Mutating a minibinder against a bacterial peptidase M15A domain

The binder covered a largely loop-built surface on a bacterial peptidase M15A C-terminal domain-containing protein, where glycine-rich backbone and hydrophobic side chains lay among charged residues. It was 88 residues long and faced the target with its first and fourth helices.

Target sequence: MTKNYFSQSEESCRCCGCGGLVPDFREKLNKAREKAGIPFVLTSAFRCEKYNREVGGSETSSHLAGLAVDIKCTDGWSRFKILSALLEVGFCRIGIGKTFIHVDDDLTKPQGVVWDYYRKQ

Starting binder: NRERDKRIAVRLRDVIVKTIYAALKGDESYRDYAQEAINLAEEIEDKTPNTKKLLKLLKEVRDDKSPSRESLAKLLMAIIKVFYEVNQ

Computed backbone of the complex, before any changes:
């Protein structure tokens, strides 16, 4: 019953407009958005295999399954609010970049991890 | 037709994620989800090699008393391939 904060286009592949987020993941993400109280600007969501390859994504990327998003994040105030909300609603896989936060609900991967992209950026 | 297979693939992906989630939590309902996914995969009209592999993996998970994380990851990758094909 949580409000949906994301349009179909926001959830879909940027190159072809296909796909979308898994409903249970979307619901969890909406709960996090509501708790954060600030907009989640998605810089990436579902990626088709072609687009994932073009952006250098892993062949096992959770974006391919509609189980991941990247949220625009360029300052400490937003980072704290976004991270707090993500953890509070139970996300267990979070990646921190200089300009974004990656979150996924891919249960086939190691849980309880927060990583960074700083050395690979 | 193509649009029908696209709608089936969305439902199939969503049911497969439920299968994986239940299996990893030790919830026996993963077998019911796996069977629902099998039925959806059989409704796909275009029986490509990827669709056939997906069906095989689904039956293996349904019949496995304790599916491994590795087998569930293979299942997730298999639906990703089918999903991509039907959306081409």
């Amino acid at each position: 019953m949580t409000k949906n904060y994301f349009s179909q286009s926001e959830e879909s592949c940027r190159c072809c407009g296909c796909g979308g987020l898994v409903p249970d993941f979307r619901e969890k993400l909406n709960k996090a958005r509501e708790k954060a109280g600030i907009p989640f600007v998605l810089t990436s969501a579902f990626r088709c295999e072609k687009y994932n390859r073009e952006v250098g994504g892993s062949e096992t990327s959770s974006h391919l399954a509609g189980l991941a998003v990247d949220i625009k994040c360029t300052d400490g105030w937003s980072r704290f609010k976004i991270l707090s909300a993500l953890l509070e609603v139970g996300f267990c896989r979070i990646g921190i970049g200089k300009t974004f936060i990656h979150v996924d609900d891919d249960l086939t991967k190691p849980q309880g991890v927060v990583w960074d992209y700083y050395r690979k950026q | 037709n193509r649009e029908r297979d696209k709608r089936i693939a969305v439902r199939l992906r969503d049911v497969i994620v439920k299968t994986i989630y239940a299996a990893l939590k030790g919830d026996e309902s993963y077998r019911d989800y796996a069977q629902e996914a099998i039925n959806l995969a059989e409704e796909i009209e275009d029986k490509t090699p990827n669709t056939k592999k997906l069906l095989k993996l689904l039956k293996e998970v349904r019949d496995d008393k304790s599916p491994s994380r590795e087998s569930l990851a293979k299942l997730l990758m298999a639906i990703i391939k089918v999903f991509y094909e039907v959306n081409q």

Every structure and binding outcome here was computed, not measured. Each round mutated the parent sequence, meaning the best design so far, and was compared with it.

Round 1. Leucine 72 to proline with isoleucine 80 to leucine came out far behind in the prediction, without a reliable binding pose. The binder's Leu72 had only grazed target Thr108, while Ile80 lay against target Glu49, Leu64 and Ala65. Proline disrupts helices and was the likelier culprit, but neither mutation was tested alone.

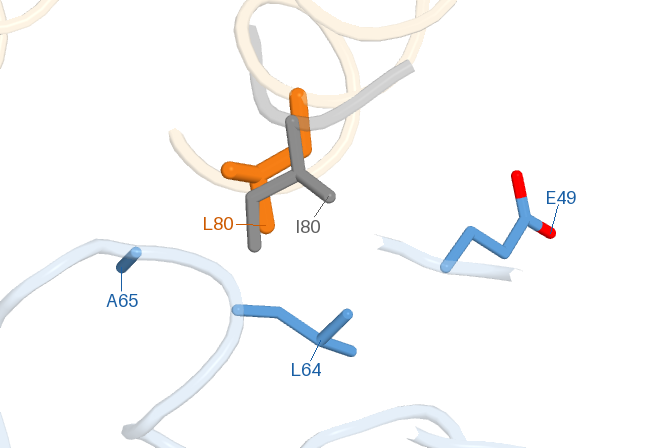
Isoleucine 80 to leucine beside target Glu49, Leu64 and Ala65, with the old side chain gray, the new one orange and target residues blue. Dashes in these pictures mark polar contacts in a single prediction; some don't hold up in repeat predictions, and the text doesn't count them.

Round 2. With phenylalanine 83 to glutamate, the design came out behind in the prediction. The ring had rested on target Gly19 and Phe46, which glutamate hardly reached. Despite new contacts elsewhere, a charge probably made a poor cover for this nonpolar patch.

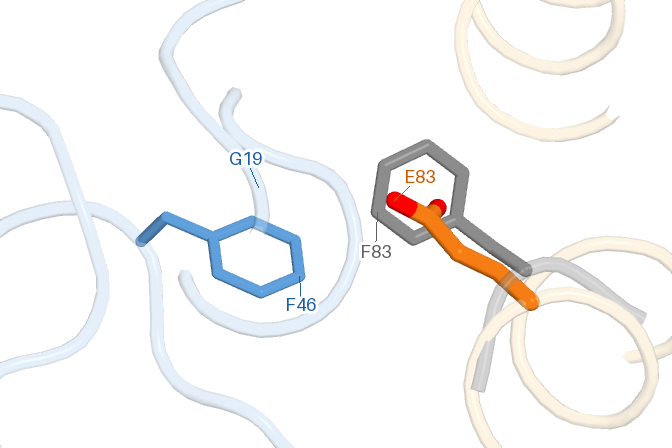
Phenylalanine 83 to glutamate, with target Gly19 and Phe46.

Round 3. Arginine 13 to lysine plus aspartate 14 to leucine finished far behind in the prediction and yielded no trustworthy complex. The arginine had hydrogen-bonded to the backbone of target Gly20 and touched target Val22; the aspartate had met target Pro23. Keeping a positive charge was not enough in this pair.

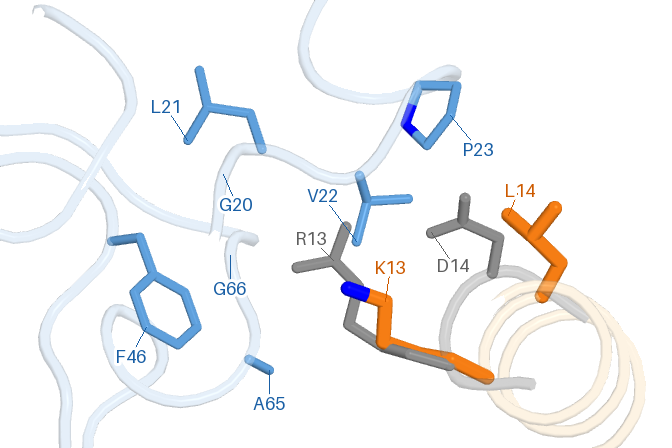
Arginine 13 to lysine and aspartate 14 to leucine, near target Gly20, Val22 and Pro23.

Round 4. Leucine 76 to tyrosine fell far behind in the prediction, with no dependable placement. Leucine had sat against target Ala65, where there may have been too little room for a phenol ring.

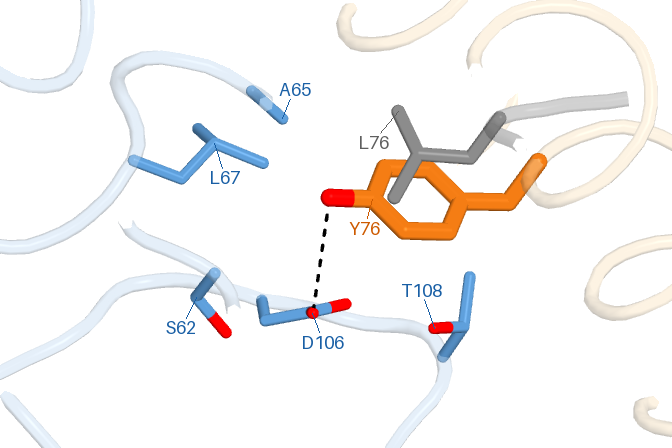
Leucine 76 to tyrosine, near target Ser62, Ala65 and Leu67.

Round 5. The prediction put arginine 13 to methionine far behind, leaving the pose uncertain. Methionine could offer a long nonpolar chain to target Val22 but could not donate a side-chain hydrogen bond to target Gly20, which suggested that arginine's polar tip mattered.

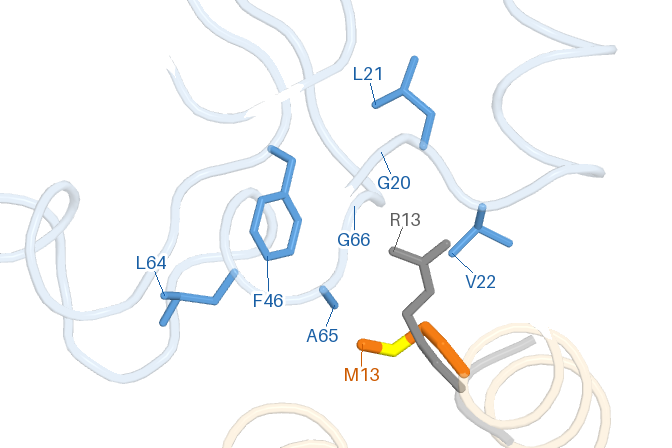
Arginine 13 to methionine, with target Gly20, Val22 and Ala65.

Round 6. Leucine 76 to arginine came out far behind in the prediction, and no convincing complex formed. Like tyrosine, arginine is larger and more polar than leucine, so the spot against target Ala65 seemed to prefer a compact hydrophobe.

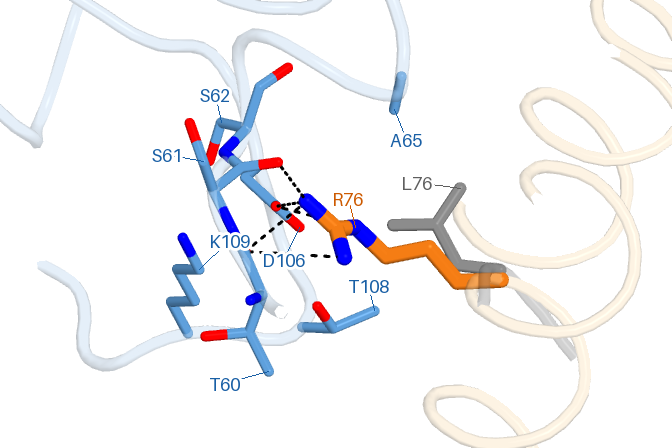
Leucine 76 to arginine, near target Ser62, Ala65 and Asp106.

Round 7. Asparagine 87 to tyrosine ended up behind in the prediction. Both side chains touched target Cys18, so the ring found no new partner, and the contacts did not explain the setback.

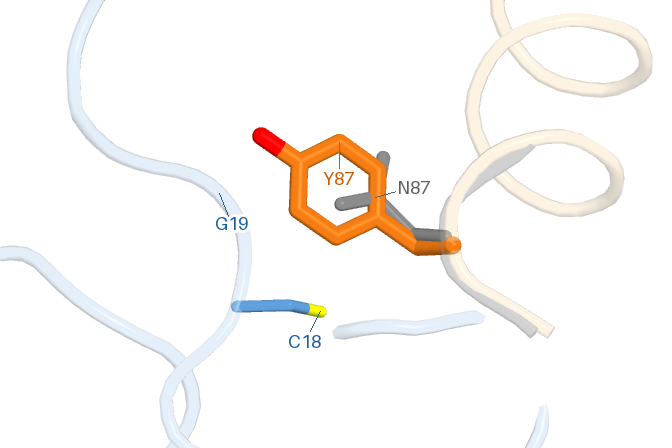
Asparagine 87 to tyrosine, with target Cys18 and Gly19.

Round 8. Tyrosine 21 to phenylalanine with phenylalanine 83 to methionine came out ahead in the prediction and became the parent sequence. The binder's Phe21 still met target Leu107, and Met83 kept target Phe46 but not Gly19. Elsewhere, binder Arg13 added a hydrogen bond to the backbone of target Ala65, binder Tyr84 reached target Lys50, and binder Ile20 slipped from target Thr108. Shedding a hydroxyl beside leucine may have helped, but neither mutation could be credited alone.

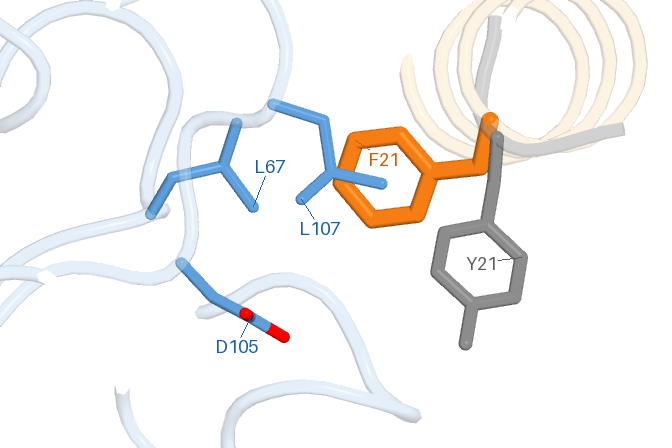
Tyrosine 21 to phenylalanine, with target Leu67, Asp105 and Leu107.

Round 9. Phenylalanine 21 to leucine plus asparagine 87 to aspartate landed far behind in the prediction, with no credible pose. The pair removed the ring against target Leu107 and introduced a charge at the position facing target Cys18; either could have been responsible.

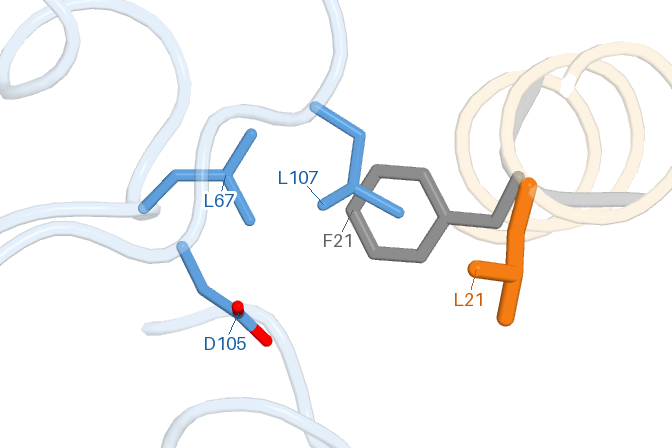
Phenylalanine 21 to leucine, with target Leu67, Asp105 and Leu107.

Round 10. Arginine 13 to alanine left the design far behind in the prediction and without a reliable pose. A methyl group could not replace the hydrogen bonds to the backbone of target Gly20 and Ala65. Together with the methionine result, this pointed to arginine as an anchor.

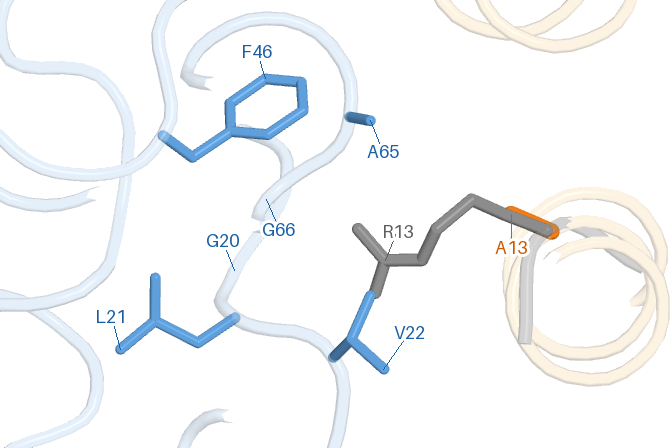
Arginine 13 to alanine, laid onto the earlier design's pose near target Gly20, Val22 and Ala65.

Round 11. For arginine 69 to tryptophan, the design came out far behind in the prediction and could not be placed with confidence. The flexible arginine had leaned on target Thr108, and a rigid, bulky indole perhaps fitted that loop poorly.

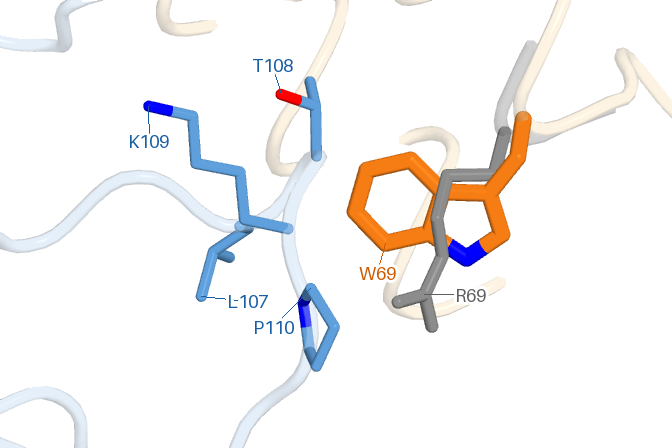
Arginine 69 to tryptophan, laid onto the earlier design's pose beside target Leu107, Thr108 and Lys109.

Round 12. Valine 10 to phenylalanine came out ahead in the prediction and was carried forward. Valine had made no consistent target contact, whereas the ring reached target Gly19 and Phe46, and binder Met83 lost its contact with the latter. The patch once covered from the fourth helix now had an aromatic partner from the first, a plausible source of the gain.

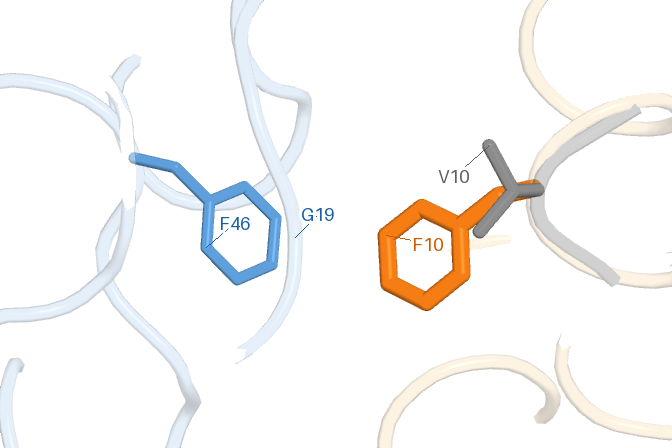
Valine 10 to phenylalanine, with target Gly19 and Phe46.

Round 13. Isoleucine 80 to valine moved ahead in the prediction and joined the parent sequence. Both residues contacted target Glu49, Leu64 and Ala65. Being one carbon smaller may have eased the fit, although the unchanged partners gave no direct explanation.

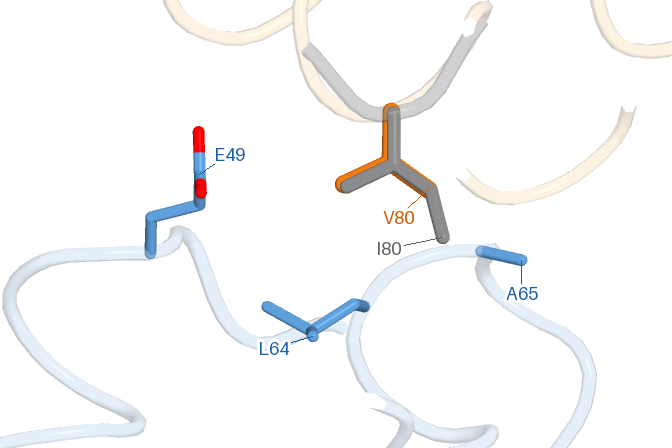
Isoleucine 80 to valine, with target Glu49, Leu64 and Ala65.

Round 14. Isoleucine 20 to tyrosine with phenylalanine 21 to arginine came out far behind in the prediction. Isoleucine had only brushed target Thr108, while tyrosine lay against both it and Leu107. The new arginine kept the contact with target Leu107 and formed salt bridges to target Asp24 and Asp105, but binder Lys18 lost its own bridge to Asp24. Crowding or competing charges may have outweighed the added contacts.

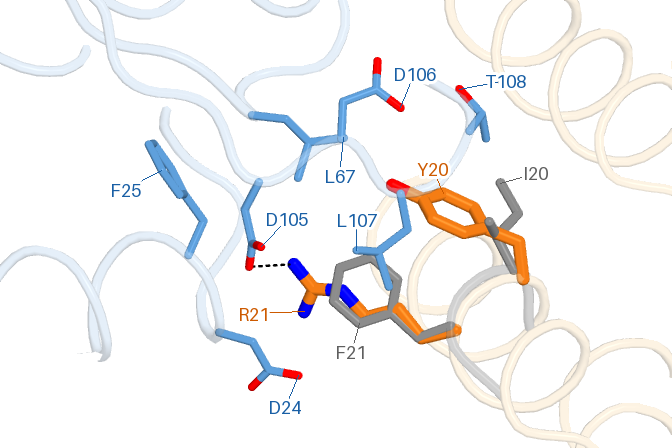
Isoleucine 20 to tyrosine and phenylalanine 21 to arginine, near target Asp24, Asp105, Leu107 and Thr108.

Round 15. Alanine 73 to glycine came out about level in the prediction, so the parent sequence stayed. The contact with target Thr108 nearly vanished, suggesting that the methyl group had contributed little.

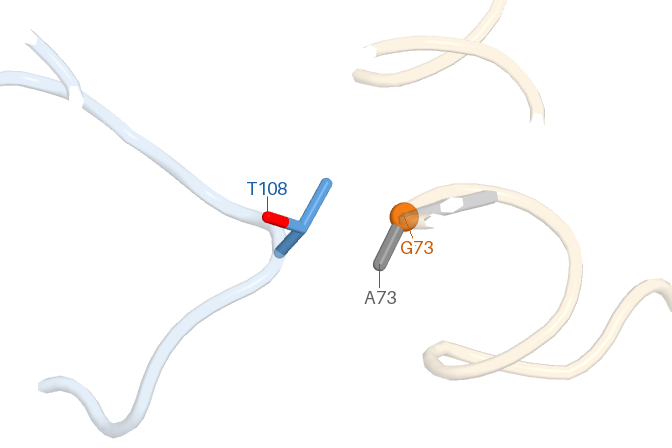
Alanine 73 to glycine, beside target Thr108.

Round 16. Phenylalanine 21 to arginine with tyrosine 84 to histidine roughly tied in the prediction and was not kept. Arginine again bridged to target Asp24 and Asp105 while touching Leu107. Histidine retained target Cys48 and Glu49, traded Lys50 for Phe46, and hydrogen-bonded to the backbone of Glu49 and Leu64. Binder Met83 regained target Phe46, while binder Val80 lost target Glu49. The tie cast suspicion on the tyrosine in round 14, unless histidine was offsetting a cost of arginine.

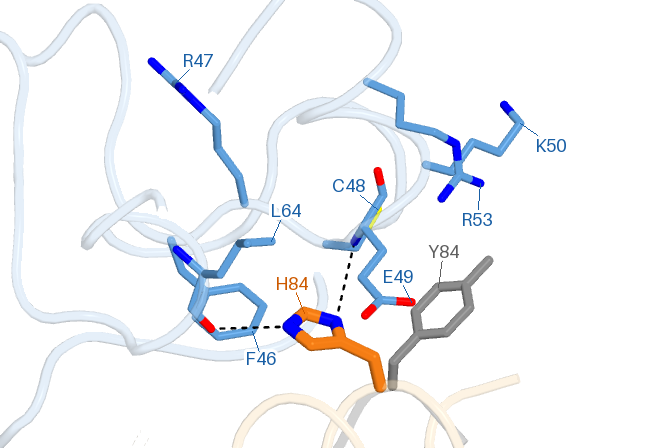
Tyrosine 84 to histidine, with target Phe46, Cys48, Glu49, Lys50 and Leu64.

Round 17. Isoleucine 20 to tyrosine plus phenylalanine 21 to alanine trailed far behind in the prediction, with no dependable pose. Alanine removed the ring that had met target Leu107, and tyrosine again added bulk near target Thr108. Both designs with binder Tyr20 fared poorly, though both also lacked Phe21.

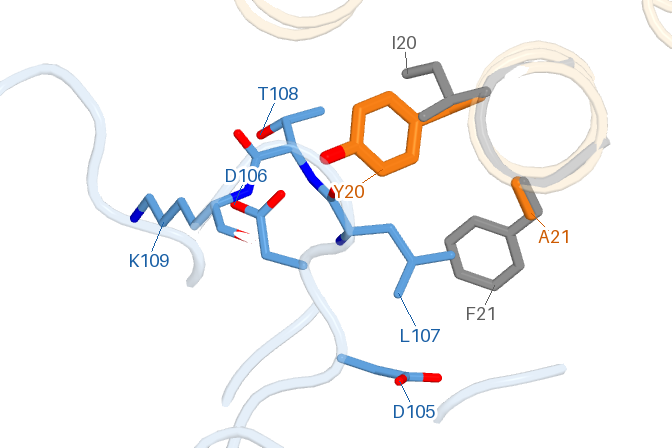
Isoleucine 20 to tyrosine and phenylalanine 21 to alanine, laid onto the earlier design's pose near target Leu107 and Thr108.

The best design was that of round 13, which came out far ahead of the start in the prediction and had a confidently modelled interface. It carried valine 10 to phenylalanine, tyrosine 21 to phenylalanine, isoleucine 80 to valine and phenylalanine 83 to methionine.

Final binder: NRERDKRIAFRLRDVIVKTIFAALKGDESYRDYAQEAINLAEEIEDKTPNTKKLLKLLKEVRDDKSPSRESLAKLLMAIVKVMYEVNQ

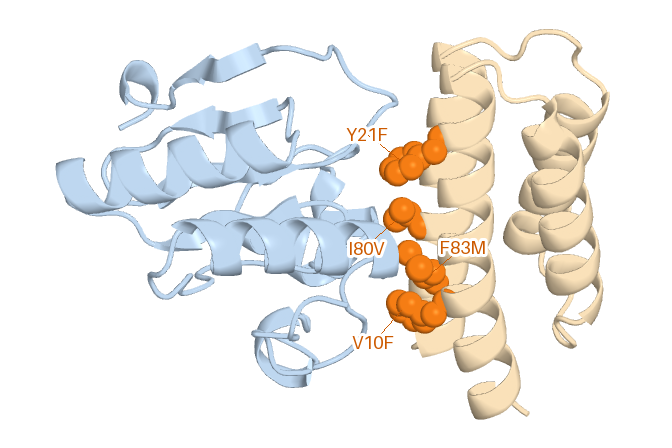
The final complex, with the target pale blue, the binder pale orange and side chains that differ from the start as orange spheres.

On the binder's first helix, the predictions favored Arg13 for hydrogen bonds to the backbone of target Gly20 and Ala65, and an aromatic ring at position 10 over target Gly19 and Phe46. The binder's Phe21 suited target Leu107, although arginine was tolerated there alongside His84. On the fourth helix, they favored compact hydrophobes, Leu76 and Val80, around target Ala65, and the flexible Arg69, which in the final model touched target Thr108 and hydrogen-bonded to the backbone of Leu107. Salt bridges from binder Lys18 to target Asp24 and from binder Lys81 to target Glu49 were present but never tested directly.

The predictions argued against nonpolar replacements for binder Arg13, large polar residues at 76, tryptophan at 69, glutamate at 83 and tyrosine at 87. Proline at 72 and tyrosine at 20 also looked risky, though only in paired mutations. Overall, they favored keeping the backbone hydrogen bonds and covering nonpolar patches with side chains sized to fit.